Substitutions in a minibinder against a tail fiber assembly protein

Target, a tail fiber assembly protein or possibly one domain of it: MATKAINKNGIITVHNGVPKTLYSSSGTYLNAQAMSEASLREAGLYDVVLPEDYNVAIHDLSEIFWDSANAVFTYTKSDKTWSQSLADMKTAKIANLKANANSKLAETDWYIIRKNDDGTAVPSDITTARAAIRTAVGTKETEINALTEKSAVVLYDINLD

Starting binder, 63 residues: GPDLSKMTIDEVMAYEAELAARVRASRGQVVADLDDFDRVADYLSERGVNNVYKLPPFDPPNQ

This is the structural model for those sequences.
């Protein structure tokens, strides 16, 4: 369902699709979902569009407003700011990366325990997979430390699957 | 509201029109009347009947 909105006497109301009852300055429409697109626009109901390249993780939105040039309701976006230093944000991201790695390694830790308990060798595919996880962490840690923008740290993907 | 499954389509349409008229006559519409209108309108829409009723402007009763 496309997000819609209407300005009634200076108050903009946002809807998830066409509302069942549309409260317009020109009238109150019961069963408004049966109205044509032209009739809905005449009553003042238009699409809500997000600004180009909007990403909730790194942008804030303004209050909603009417964009007469495009005949839509929209927002302006602005860059988020973070009080945490870039260095501290990198440290936190790397800690989360390492927690992800520890969670993955834990799935095969029992092979290491068994070798210690009774000498059974760890299968080579397991040793290789564990080493690959550790190599991926080192690579990603280097990449995180090389970032120069807080937004890039926020967006950095630390998924090891 | 009435059990719609026990009514003909014409009977449901007449009830829909009655509800719209009651809403039109009332300036302080109760939430229950609007909810029942929506229920009846959905029932009719599933059966290919879609009526729109334009009333004088008023504010949402729940805001």

The site is built mainly from target strands and loops. A short binder strand pairs with it, with Y53 and L55 making backbone hydrogen bonds to target L30 and T28. The binder loop that follows reaches target K8, Y23 and G27, the loop before it meets target N31, A34 and M35, and the binder's second helix lies against target K20, L30 and N31.

All structures here are computed, and so is every verdict on whether binding rises, falls or holds. Each step starts from the best design so far and is compared with it. Substitutions always refer to the binder.

Step 1. In this model, Y53F with P57N appears to leave the binder far worse at binding. Beforehand, Y53 pairs with and packs against target L30, while P57, in the loop after the strand, rests on target G27. The variant cannot be placed on the target with confidence. It loses both a hydroxyl and a proline's backbone restraint, and this step cannot separate the two effects. The starting design stays.

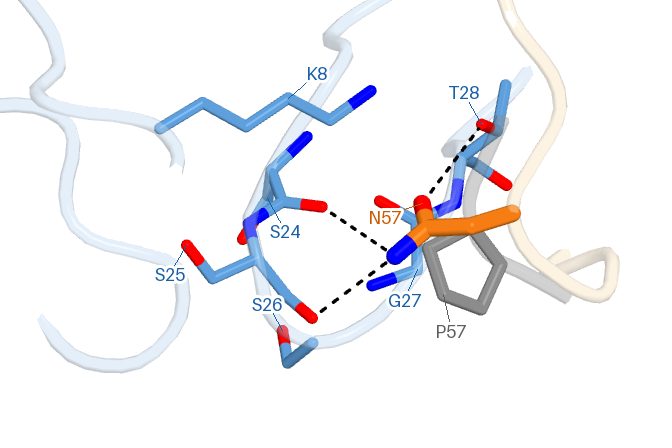
P57N near target S25, G27 and T28, with the old side chain in gray, the new one in orange and target residues in blue. Throughout, dashed lines are the polar contacts of just the one model drawn; the text follows the consensus of the predictions, so the two can differ.

Step 2. With P57H and D59I, the binder is predicted to fall far short of the best design so far. These loop substitutions remove the proline against target G27 and the aspartate that forms a salt bridge with target K8, and no reliable pose emerges. Isoleucine cannot pair with a lysine's charge, and histidine leaves the backbone freer, so either could contribute. Both are dropped.

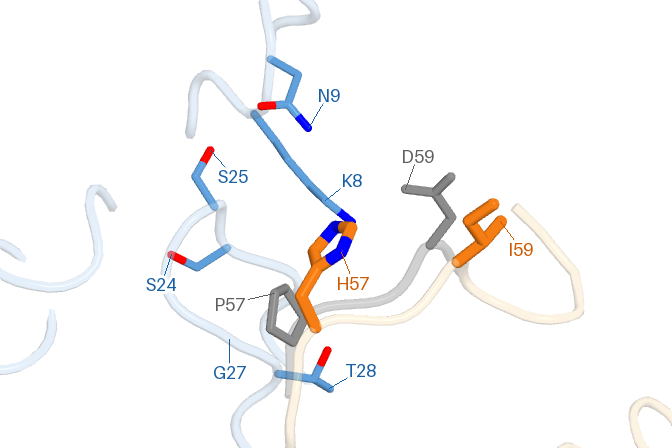
P57H and D59I near target K8, G27 and T28.

Step 3. In silico, D38L plus Y53L should lower affinity sharply. D38, on the second helix, originally lies against target K20, and Y53 against target L30. The variant's position on the target is uncertain. Losing a negative charge near a lysine could hurt, as could trading a flat ring for a smaller branched side chain, but neither is tested alone. The pair is discarded.

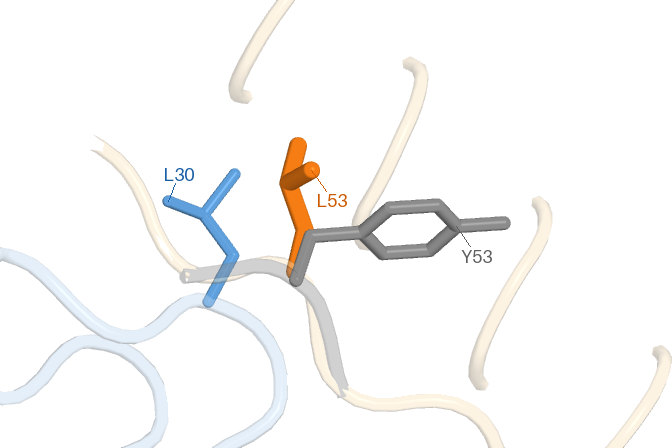
Y53L beside target L30.

Step 4. Per the model, binding after L55P drops steeply. L55 hydrogen bonds through its backbone to target T28 and packs its side chain on target L30. With proline there, no convincing complex is found. Proline has no amide hydrogen to donate and fits poorly within a paired strand, so it plausibly disturbs the pairing as well as removing the leucine. L55 stays.

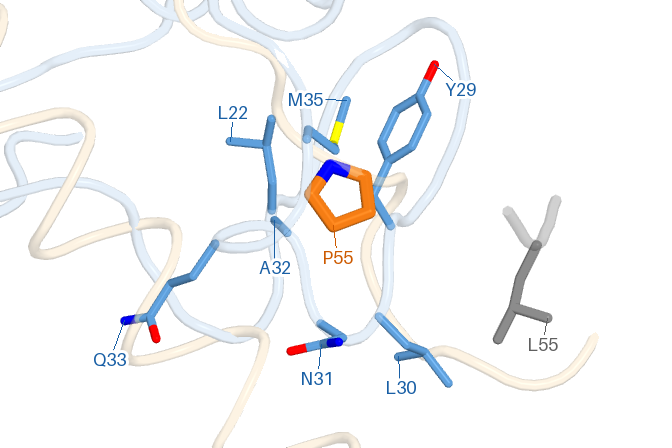
L55P, with the variant laid onto the earlier design's pose, near target Y29, L30 and M35.

Step 5. The D42N variant shows essentially unchanged predicted binding. D42, on the second helix, forms a salt bridge with target K20, whereas the similarly sized but neutral asparagine only grazes that lysine. The salt bridge therefore seems to add little, as is common when water competes for both charges. With nothing gained, D42 is retained.

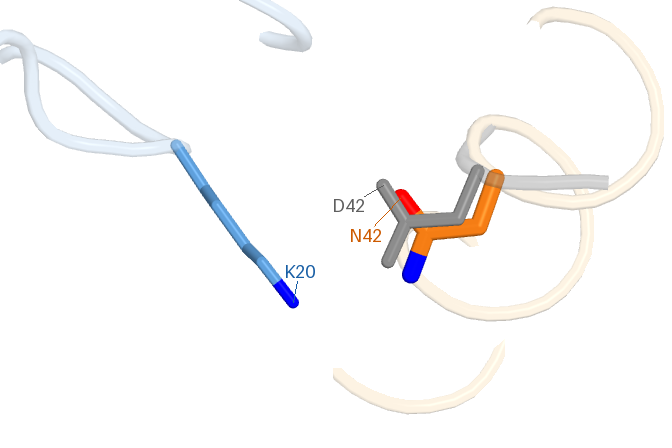
D42N beside target K20.

Step 6. The short version for L55K: binding is expected to be much worse. Lysine can make the same backbone hydrogen bonds as leucine, yet the variant has no dependable pose to replace the old contacts with target T28 and L30. That suggests the side chain matters in itself, with a flexible, charged one a poor match for the nonpolar surface of target L30. The substitution is rejected.

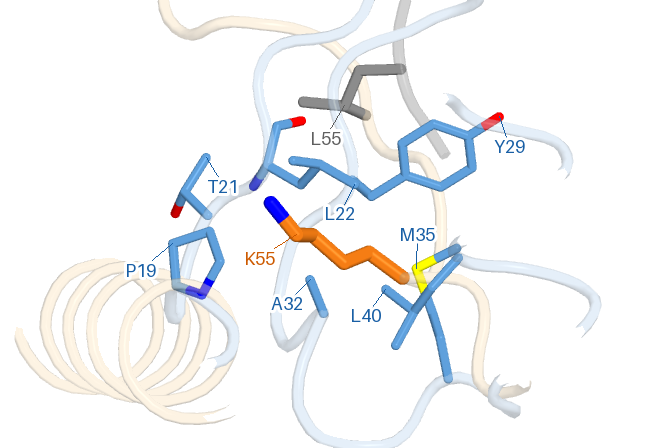
L55K, with the variant laid onto the earlier design's pose, near target L22, Y29 and M35.

Step 7. F37L together with P56T appears, in this model, to weaken binding. On the second helix, F37 covers target L30 and N31, while leucine reaches only L30. At strand position 56, proline and threonine both just brush target G27 and T28. New packing of binder P57 on target S25 and binder P61 on target Y23 evidently does not compensate. The smaller side chain at 37 is a reasonable suspect, though P56T could share the blame. Neither is kept.

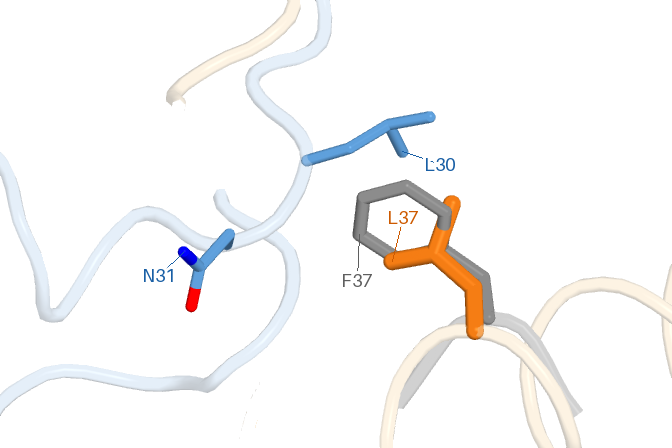
F37L beside target L30 and N31.

Step 8. Given M13E and R24A, the binder is predicted to outperform the best design so far. Both positions are on the first helix, and neither touches the target consistently before or after, so contacts do not explain the gain. The pair makes the binder more negative, and alanine suits a helix, so an effect on overall charge or on the fold is conceivable. Both substitutions are carried forward, with neither credited individually.

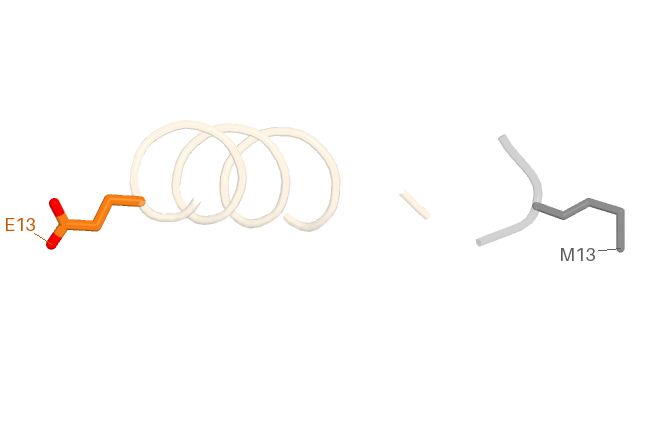
M13E, with the old binder laid onto the new pose and no target residue close enough to draw.

Step 9. In silico, D36E should make little difference to affinity. Position 36 is on the second helix, next to F37, but neither aspartate nor glutamate makes lasting contact with the target. Lengthening the side chain while keeping its charge gives the interface nothing new, and the design from step 8 stays.

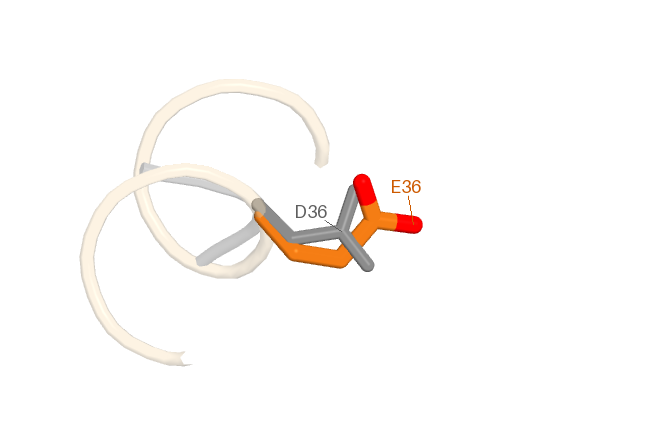
D36E, with no target residue near enough to be shown.

Step 10. After V23I, modelled binding moves neither up nor down to any real degree. In this design, the first-helix position has no stable target contact with either residue. Both are nonpolar and branched close to the backbone, so the binder probably just accommodates the extra carbon. V23 remains.

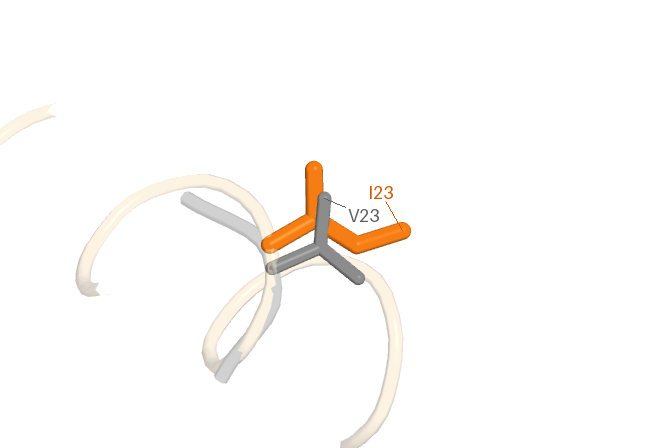
V23I, with no target residue within drawing range.

Step 11. The N51H variant shows about the same computed binding. This residue, in the loop leading into the strand, hydrogen bonds to target N31 through its backbone, and histidine preserves that bond. A contact made by the main chain can survive a change of side chain, which likely explains the tolerance. N51H is not adopted.

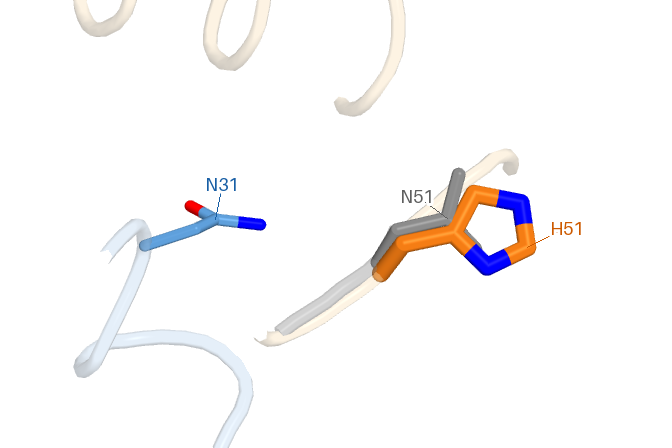
N51H beside target N31.

Step 12. For A41Q with V52I, the forecast is worse binding. On the second helix, A41 packs against target N31, and glutamine keeps that contact while adding a hydrogen bond. In the loop, isoleucine sits on target A34 and M35 just as V52 does. The contacts alone do not account for the decline. Both side chains grow, so crowding is possible, and a new hydrogen bond need not repay the cost of displacing water. Both are set aside.

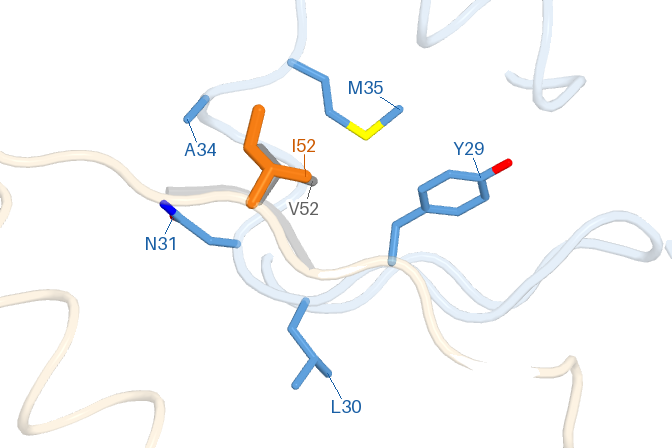
V52I near target N31, A34 and M35.

Step 13. In this model, L55N appears to leave the binder far poorer at binding. The backbone pairing with target T28 survives, and binder P56 even gains a backbone hydrogen bond to that residue, but position 55 no longer packs on target L30. Alongside the proline and lysine results, this suggests that strand pairing is not enough without leucine's nonpolar contact. L55 is kept.

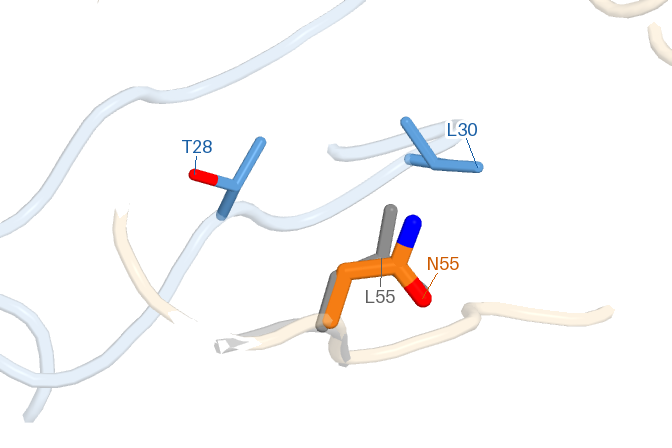
L55N beside target T28 and L30.

Step 14. Assessed on its own, Y53F is predicted to perform like the best design so far. Phenylalanine keeps both the backbone pairing and the packing with target L30, so the tyrosine hydroxyl looks dispensable. This points to P57N, or the combination, as the problem in step 1, although the binder has since gained the step 8 substitutions. Y53 stays.

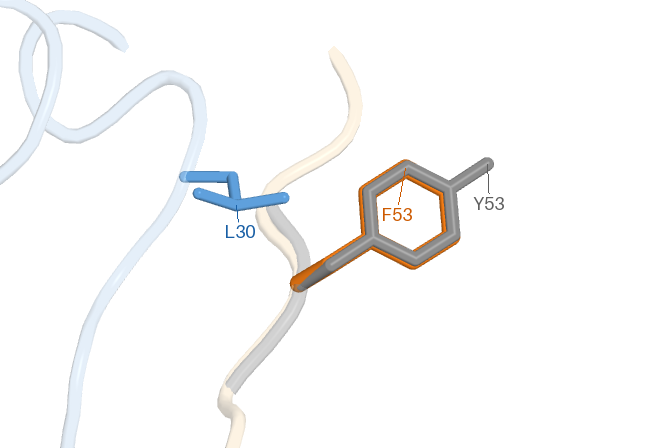
Y53F beside target L30.

Step 15. In silico, Y53N should reduce affinity. Asparagine still pairs with and touches target L30, but binder N50 loses its packing on target A34, while binder P57 picks up target S25. Since phenylalanine is tolerated here, a fair inference is that an aromatic ring covers the target leucine and supports the strand better than a small polar amide can. The substitution is not kept.

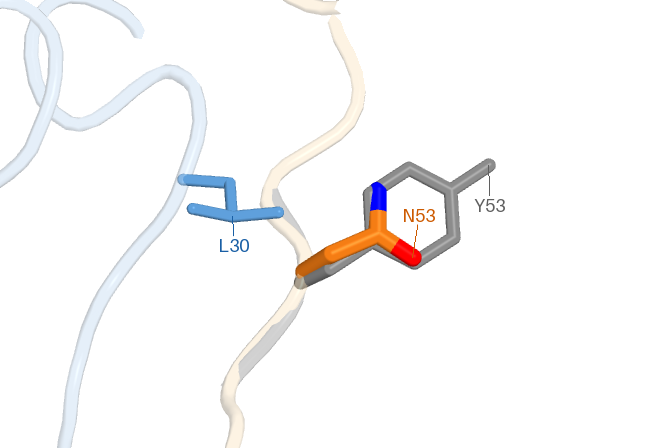
Y53N beside target L30.

Step 16. Per the model, V30D moves binding upward. This binder loop position has no persistent target contact as either valine or aspartate, but contacts appear elsewhere: binder V23 packs on target L30, binder L55 adds packing on target T28, and binder P56 makes a backbone hydrogen bond to T28. The effect seems indirect, perhaps a loop adjustment that seats the first helix and strand more closely. V30D joins the best design so far.

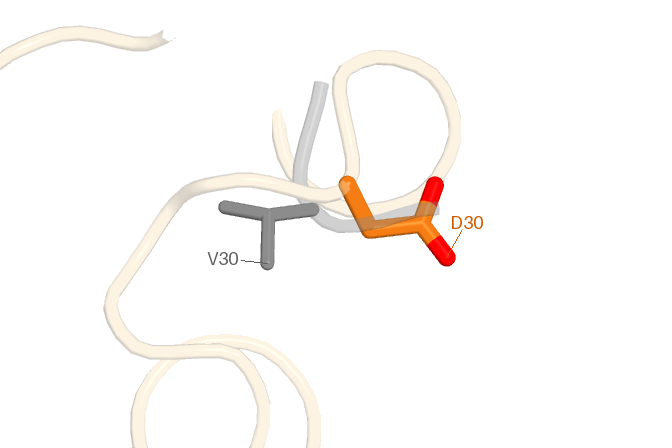
V30D, with no target residue close enough to appear.

Step 17. The Q29K variant shows no appreciable change in predicted binding. It lies in the binder loop next to the new D30, and neither glutamine nor lysine engages the target steadily. The added positive charge is tolerated here, which cautions against reading the earlier gains as a simple reward for negative charge. Q29 remains.

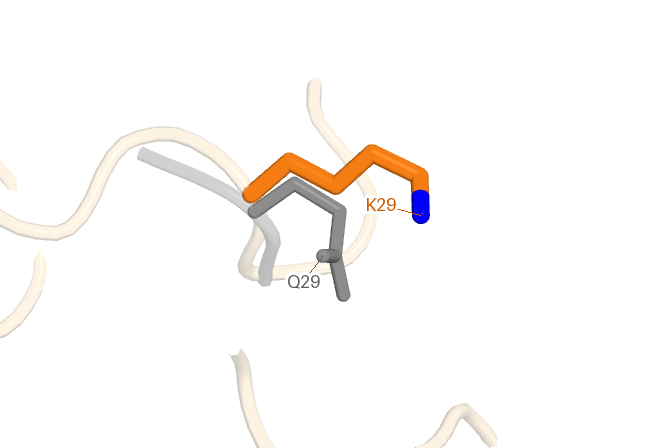
Q29K, with no target residue nearby to draw.

Step 18. The short version for D38Y with D42W: the prediction is little or no change. On the second helix, D38 only packs on target K20. Tyrosine packs on target K20 and N31 and hydrogen bonds to the backbones of target K20, T21 and N31, with further hydrogen bonding to T21. Tryptophan at 42, however, gives up the K20 salt bridge and finds no lasting contact. Binder A41, N50 and Y53 also lose their packing on target N31, A34 and L30, respectively. Gains and losses may cancel, and the pair is not adopted.

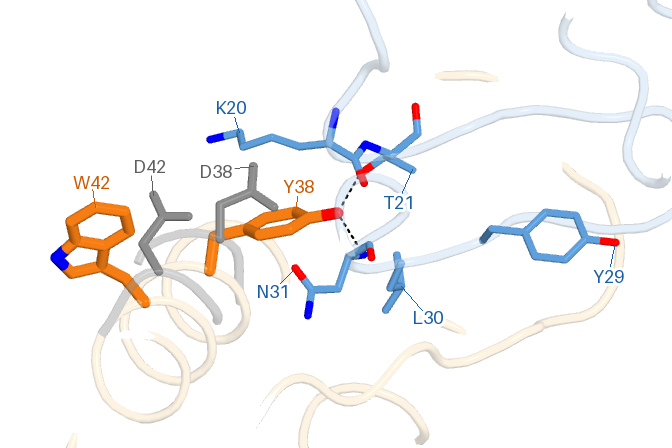
D38Y and D42W near target K20, T21, L30 and N31.

The best design overall is the one from step 16, carrying M13E, R24A and V30D. It is predicted to bind far better than the starting design, with a confidently modelled interface.

Final binder: GPDLSKMTIDEVEAYEAELAARVAASRGQDVADLDDFDRVADYLSERGVNNVYKLPPFDPPNQ

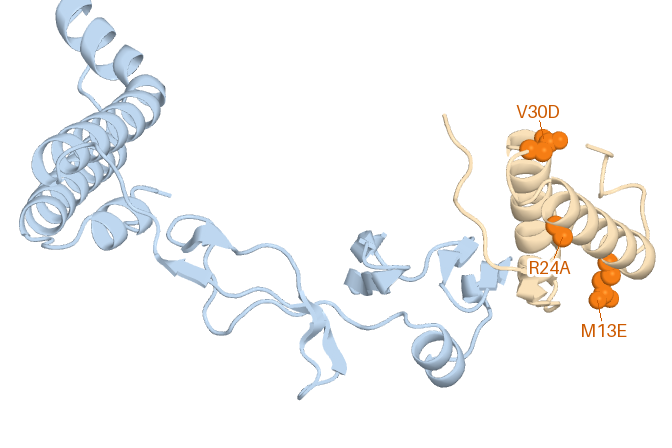
The whole final complex, with the target in pale blue, the binder in pale orange and the side chains that differ from the start as orange spheres.

The predictions favor a binder that pairs a short strand with target T28 and L30 and surrounds target L30 with nonpolar side chains, here from binder V23, F37, Y53 and L55. Leucine at 55 is the clearest requirement, since proline, lysine and asparagine all fare far worse. Position 53 favors an aromatic ring, either tyrosine or phenylalanine.

On weaker evidence, drawn from paired substitutions, the predictions favor keeping the ring of F37 over target L30 and N31, the small A41 and V52 against target N31, A34 and M35, and P57 and D59 facing target G27 and K8. Binder F58 and P60 also pack on target Y23 but are untested. There is more freedom at binder position 51, which hydrogen bonds through its backbone, and at 42, whose salt bridge with target K20 appears expendable.

The modelled results argue against proline, charged or small polar residues in place of L55, against a small polar residue at 53, and against assuming that extra hydrogen bonds mean tighter binding. They favor keeping the paired strand intact and exploring the first helix and the loop after it, where the predicted gains come from residues with no steady target contact of their own.